Student: The target is a phage protein from Bacillus, possibly one domain of it: MKVEALTITLRIDGKDKKFVTPDFISGKLFRSAAAIAEDFESNDTDRLFTEKQNEFVCNVFGNKFTLDQFEEGIDSRLAGRTIYATANYVLGNITEASALLNPNQNADGEEPGE

The starting design is a 68-residue minibinder: SERLSEDELFYLMLRVFRPIRRRIRREVYRLAEELGLSEEEAEEIIQRILARVRRILIHIYPRAVNAQ

A model of the two together, with the target as the first chain:
């Protein structure tokens, strides 16, 4: 396993469930990922959180959750970061995608003195 | 002086993208007109530049969150 999997958490039926990206992600998702990253980077609120973007996330995670489950189960404060991170993951920005979802890892990763 | 949440910092990072992206697109299309490049060629150049900007800004984002 040379590529780190991306992990997200959705609240489903009152419980937090974790989902990971599959080993294989179709190359046909690449153009969608690029378009979604650009949508977020333009910061045009009319182009964010579209059904198409939410479906993209479902597709990248192998459709292990439905569109309704994603839309209802994603924490509203994490939705944007999750979609943008998923797009970056497909574009090959693996460490950047992880950093978007886990921004406090660097603070915890600071080494104490000897 | 007020601390920003992780969500607020994420959207602040993206807000930095908007003027940069607008400036890059404007300058590349201006050069494309001068050099006789097609729209397809201009868009390819824009996407290469944006890919590098994306990497830089995403790299900075965790440091900004941790400084909060």
């Amino acid at each position: 396993m040379k590529v780190e999997a991306l992990t997200i958490t959705l609240r489903i039926d009152g419980k937090d469930k974790k989902f990971v990206t599959p080993d294989f992600i179709s190359g046909k998702l690449f153009r969608s990922a690029a378009a979604i990253a650009e949508d977020f980077e333009s910061n045009d609120t009319d182009r964010l959180f579209t059904e198409k973007q939410n479906e993209f996330v479902c597709n990248v995670f192998g459709n292990k959750f439905t569109l309704d489950q994603f839309e209802e189960g994603i924490d509203s404060r994490l939705a944007g970061r999750t979609i943008y991170a998923t797009a970056n993951y497909v574009l090959g920005n693996i460490t950047e995608a992880s950093a978007l979802l886990n921004p406090n890892q660097n603070a915890d990763g600071e080494e104490p003195g000897e | 002086s007020e601390r920003l949440s992780e969500d607020e910092l994420f959207y602040l990072m993206l807000r930095v993208f908007r003027p940069i992206r607008r400036r890059i697109r404007r300058e590349v299309y201006r050069l494309a007109e001068e050099l006789g490049l097609s729209e397809e060629e201009a868009e390819e150049i824009i996407q290469r530049i944006l890919a590098r900007v994306r990497r830089i800004l995403i790299h900075i984002y965790p440091r900004a969150v941790n400084a909060q």

What does the site look like?

Tutor: Two binder helices cover a partly hydrophobic surface. On the first, Phe10 and Leu14 together reach the target's Phe40, Gly80, Arg81, Tyr84 and Leu100. On the second, Ile58, Tyr61 and Val65 run from target Tyr84 across Leu100 to Pro103. Binder Glu6, Arg21 and Arg54 form salt bridges with target Arg81, Glu38 and Glu41, respectively. All structures and effects on binding here are computed predictions, not measurements.

Student: Taking the best design so far as the baseline, what does the binder swap F10Y do?

Tutor: Predicted affinity decreases. Phe10 sits among the target's Gly80, Arg81, Tyr84 and Leu100. Tyrosine adds a hydroxyl, which may be costly to bury there. The variant has no reliably modelled pose, so its contacts are unknown.

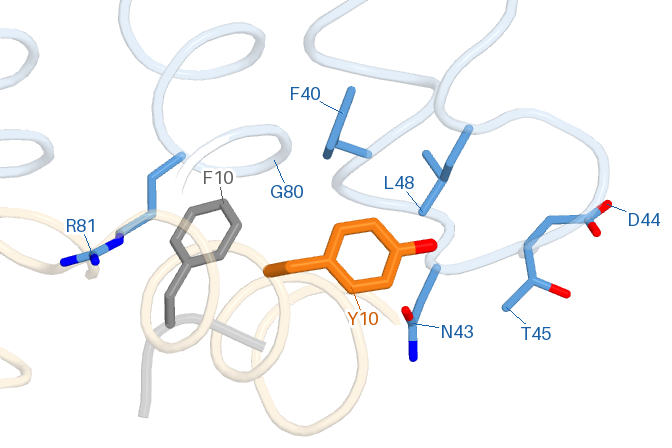
F10Y overlaid on the baseline pose near target Phe40, Gly80 and Arg81, with the old side chain gray, the new one orange and target residues blue. Dashes in these pictures mark polar contacts in a single prediction; the text goes by what most predictions agree on, which may be fewer bonds.

Student: What about F10E+Y11V?

Tutor: It ranks worse. Glutamate brings a charge to Phe10's largely nonpolar surroundings, while valine removes a ring that grazes target Phe49 and Gly80. Either could hurt, and the variant cannot be placed with confidence.

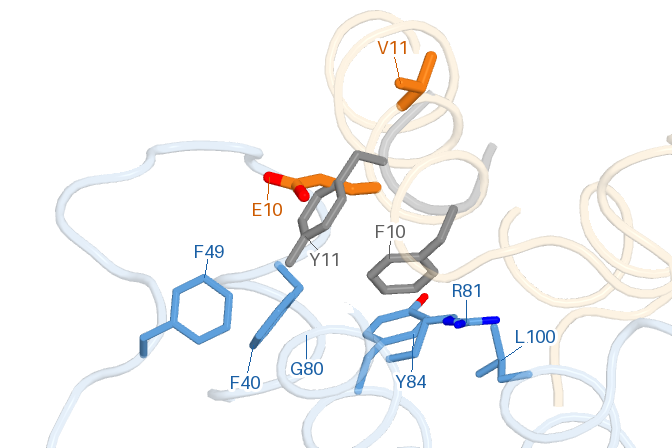
F10E+Y11V overlaid on the baseline pose, with target Phe49, Gly80, Tyr84 and Leu100.

Student: And N66W, near the end of the second helix?

Tutor: That swap is predicted to impair binding. Asn66 rests against Ala107 in a target loop. Tryptophan may be too bulky for the spot, though there is no dependable pose to confirm it.

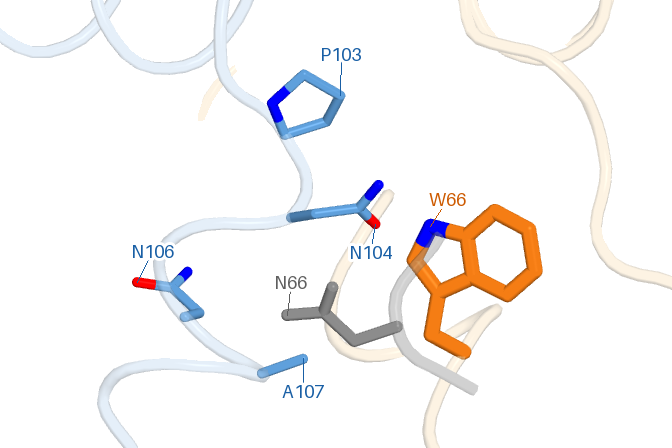
N66W overlaid on the baseline pose, beside target Pro103, Asn104, Asn106 and Ala107.

Student: How does E6R+R21M fare?

Tutor: It scores below the baseline. Binder Glu6 pairs with target Arg81, and binder Arg21 with target Glu38. One swap would set two positive charges together, and the other removes a salt bridge partner. Both are plausible costs, but the new pose is uncertain and their shares cannot be separated.

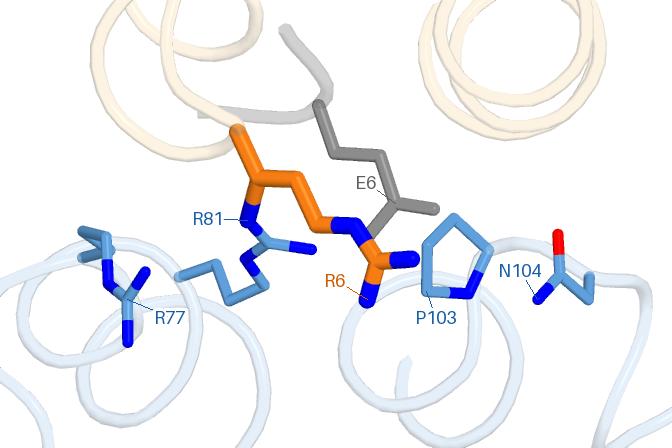
E6R with target Arg77, Arg81, Pro103 and Asn104.

Student: What happens with F10V?

Tutor: It is expected to hurt, and again the placement is unreliable. Valine is hydrophobic but probably too short to span target Gly80, Tyr84 and Leu100. Together with the tyrosine and glutamate trials, this suggests that the site prefers a large, wholly nonpolar ring.

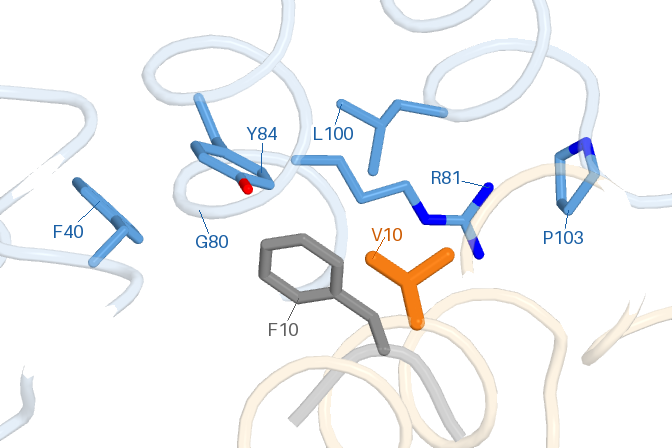
F10V among target Phe40, Gly80, Arg81, Tyr84 and Leu100.

Student: What does P62A do?

Tutor: Predicted affinity increases greatly, and this becomes the baseline. Pro62 only brushes the target's Ala99, Pro103 and Asn106, whereas Ala62 settles against its Pro103 and Ala107. Proline lacks the backbone hydrogen that helices use for hydrogen bonding, so alanine may let the second helix sit more regularly. Elsewhere, binder Phe10 gains target Phe40 and binder Arg21 gains target Glu41, while binder Ile58 loses target Tyr84.

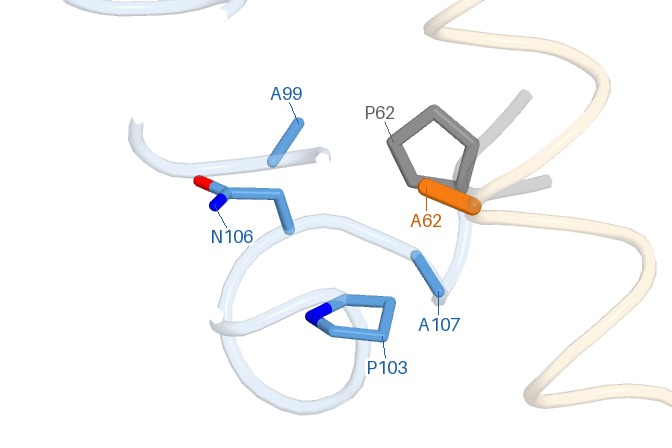
P62A beside target Ala99, Pro103, Asn106 and Ala107.

Student: How about Y11W+H59F?

Tutor: The pair ranks better, and both swaps are carried forward. Where Tyr11 skims the surface, Trp11 lies against target Phe40, Leu48, Phe49 and Gly80. His59 has no consistent partner, but Phe59 meets target Thr95, Ala99 and Glu110. Each ring plausibly buries more nonpolar surface, although neither can be credited alone.

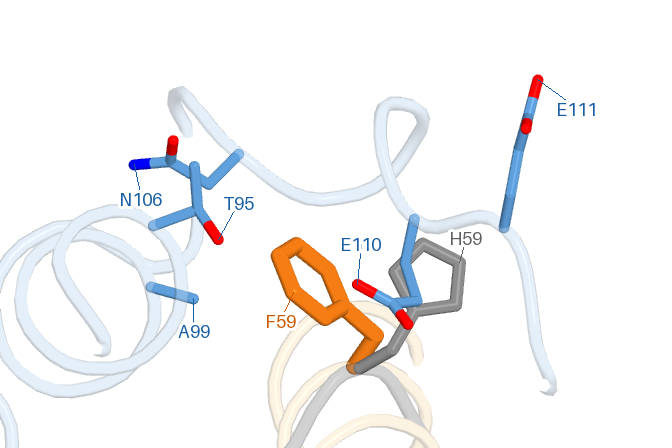
H59F with target Thr95, Ala99, Asn106 and Glu110.

Student: And D7K+R54I?

Tutor: Predicted affinity decreases sharply. Asp7 lies against target Arg77, where lysine could be repelled. Isoleucine cannot replace Arg54's salt bridge to target Glu41. Lost charge pairing is a reasonable inference, but no trustworthy pose emerges to show it.

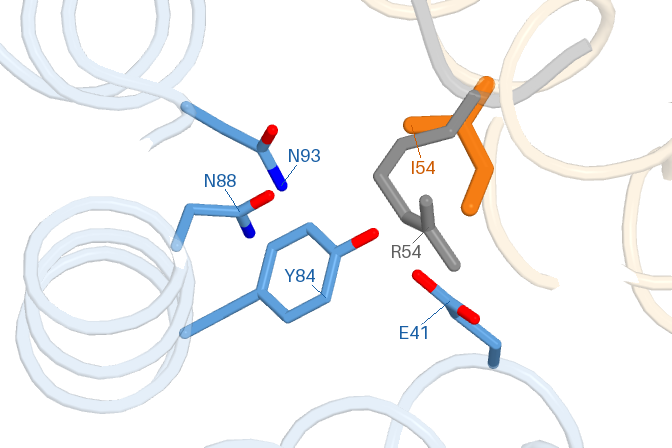
R54I overlaid on the baseline pose, near target Glu41, Tyr84, Asn88 and Asn93.

Student: What comes of E44A+N66R?

Tutor: It ranks about level, so the baseline stays. Binder position 44 makes no lasting contact with either side chain. Asn66 hydrogen bonds to the backbone of target Pro103 and touches Ala107, while Arg66 leans on target Asn104 instead. One contact may offset the others, and a flexible arginine may fit here more easily than a rigid tryptophan.

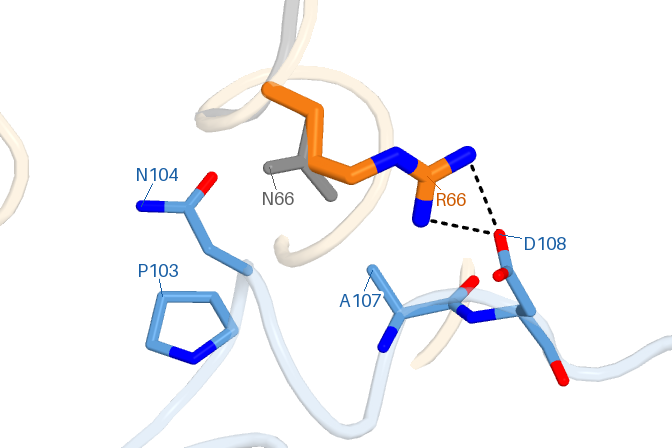
N66R with target Pro103, Asn104, Ala107 and Asp108.

Student: What about M13H, in the first helix?

Tutor: It scores far below the baseline, with no reliable pose. Met13 makes only glancing contact with target Tyr84 and Leu100, so the contacts do not explain so large a drop. Perhaps methionine supports nearby hydrophobic packing in a way the more polar histidine cannot.

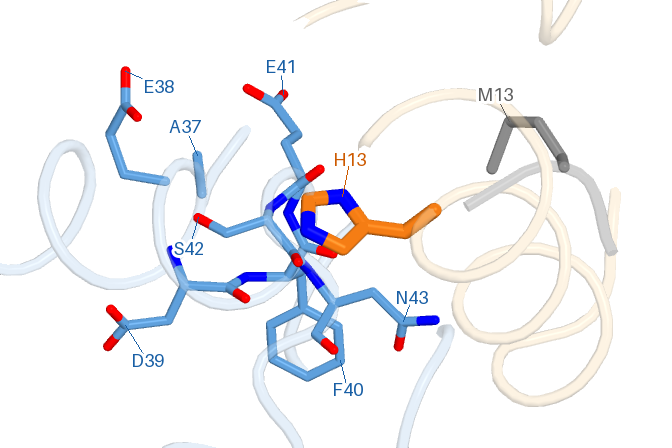
M13H overlaid on the baseline pose, with target residues Ala37 through Asn43.

Student: How does A42T+Y61F do?

Tutor: Predicted affinity is essentially unchanged, and the pair is not kept. Binder position 42 stays out of the interface. Tyr61 hydrogen bonds to target Arg81 and touches Leu100. Phe61 gives up that bond but nestles against the target's Arg81, Leu100 and Pro103, so the hydroxyl looks dispensable. Binder Phe59 also loses its contact with target Glu110.

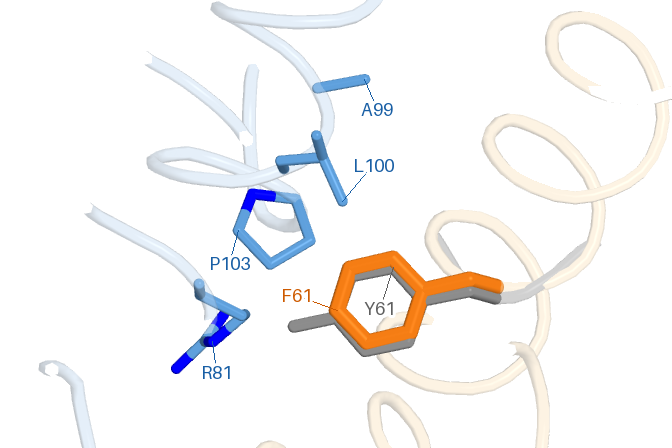
Y61F with target Arg81, Ala99, Leu100 and Pro103.

Student: And I60A+Y61F?

Tutor: This combination is predicted to improve binding and becomes the baseline. Phe61 makes the same trade of a hydrogen bond for packing. Binder Ile58 regains target Tyr84, while binder Phe10 loses target Phe40. Neither Ile60 nor Ala60 holds a target contact. Since Y61F appears in both trials, its companion swap seems to matter. Alanine may favor the helix, but direct contacts do not settle the question.

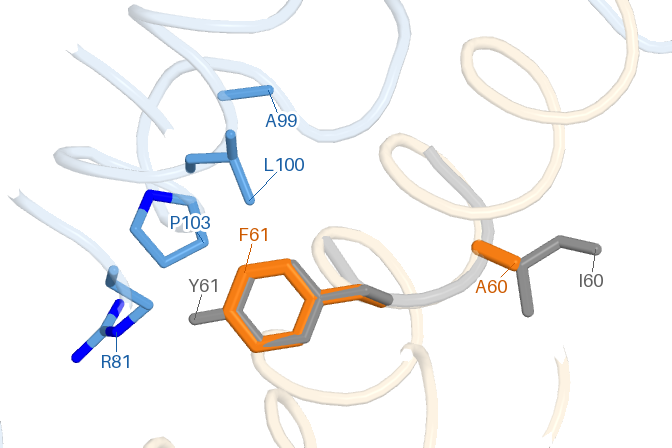
I60A+Y61F near target Arg81, Ala99, Leu100 and Pro103.

Student: What does R15A do?

Tutor: It scores about the same and is not adopted. Arg15 only just reaches target Asn43, and alanine has no steady partner, so this arginine appears to contribute little.

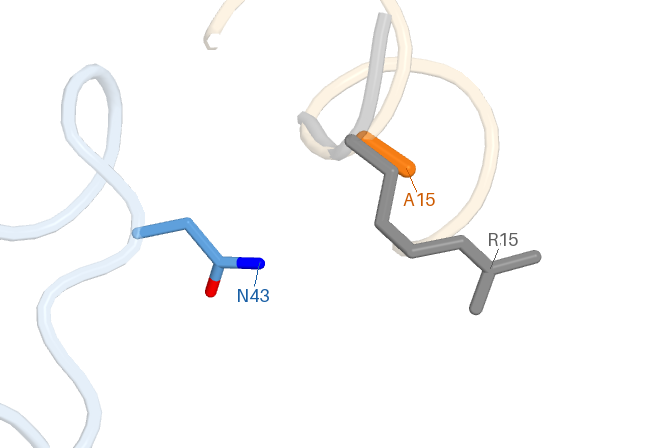
R15A beside target Asn43.

Student: How about W11L+R54H?

Tutor: It ranks far worse. Leu11 loses the tryptophan's hold on target Phe40, Leu48 and Phe49, presumably for lack of reach. His54 gives up the salt bridge to target Glu41, instead hydrogen bonding to target Asn88 and touching Glu96. Binder Arg21 and Ile58 also lose their packing against target Glu41 and Tyr84, respectively. A new hydrogen bond from binder Arg18 to the backbone of target Ser42 apparently cannot compensate. Either swap could account for most of the drop.

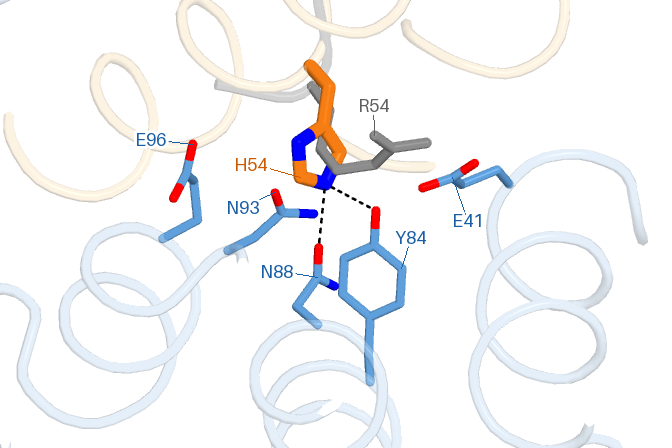
R54H with target Glu41, Tyr84, Asn88 and Glu96.

Student: What happens with M13H+N66R?

Tutor: It is expected to hurt badly, and its pose is unresolved. The swaps remove Met13, with its light touch on target Tyr84 and Leu100, and Asn66, with its bond to the backbone of target Pro103. M13H is the likelier cause, since it scores poorly alone on an earlier baseline, where the pair containing N66R is neutral.

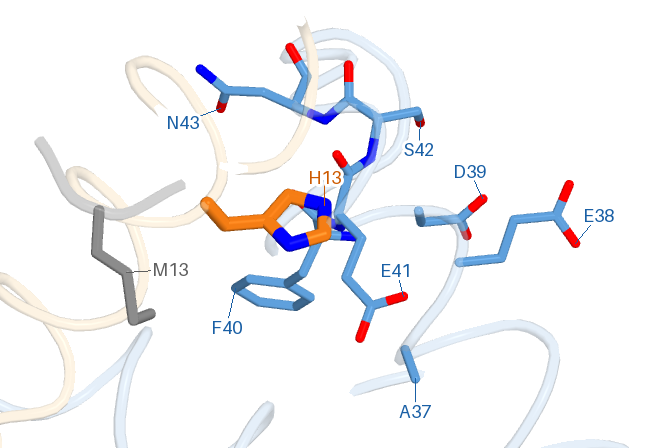
M13H overlaid on the baseline pose, with target residues including Glu38, Phe40 and Glu41.

Student: And Q47A?

Tutor: Predicted binding hardly moves, so the baseline stands. Neither glutamine nor alanine at this second-helix position engages the target consistently, which fits the lack of effect.

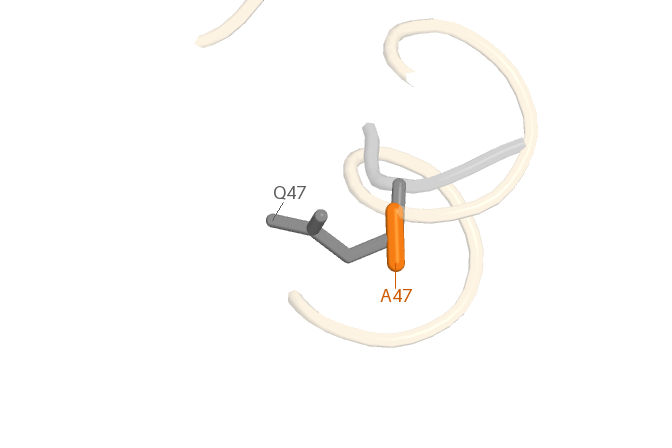
Q47A, with no target residue close enough to be drawn.

Student: Which design comes out best overall?

Tutor: The one carrying Y11W+H59F+I60A+Y61F+P62A, which ranks far better than the start and has a confidently predicted interface. Its sequence is: SERLSEDELFWLMLRVFRPIRRRIRREVYRLAEELGLSEEEAEEIIQRILARVRRILIFAFARAVNAQ

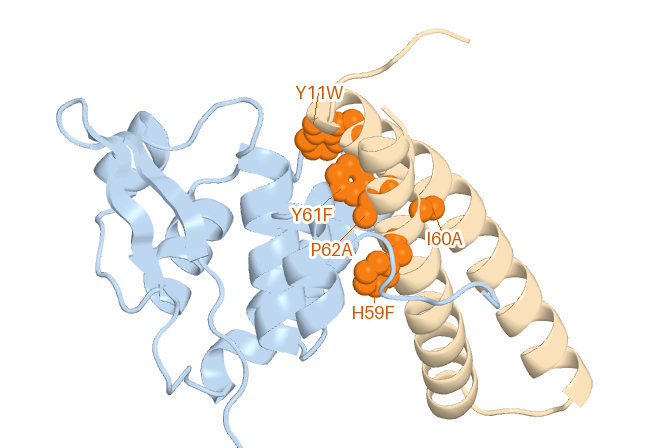
The whole final complex, with the target pale blue, the binder pale orange and side chains that differ from the start as orange spheres.

Student: So what does this target want from a binder?

Tutor: The predictions favor a hydrophobic center rich in aromatic rings. On the binder's first helix, that means phenylalanine at 10 against target Tyr84 and Leu100, tryptophan at 11 against target Phe40, Leu48 and Phe49, and Met13 and Leu14 retained. On the second, Ile58, Phe59 and Phe61 cover the target helix from Thr95 to Pro103, with a small, helix-friendly alanine at 62.

They also favor matched charges around that center: binder Glu6 with target Arg81, and binder Arg21 and Arg54 with target Glu38 and Glu41. In the final model, binder Arg55 also bridges to target Glu96 and Glu110, though no trial tests it.

In the binder, the predictions argue against proline at 62, histidine at 13, tryptophan at 66, and tyrosine or valine at 10. Paired swaps also caution against shrinking residue 11, placing positive charge at 6 or 7, or removing the arginines at 21 and 54. Trimming peripheral side chains such as Arg15 or Gln47 is expected to change little.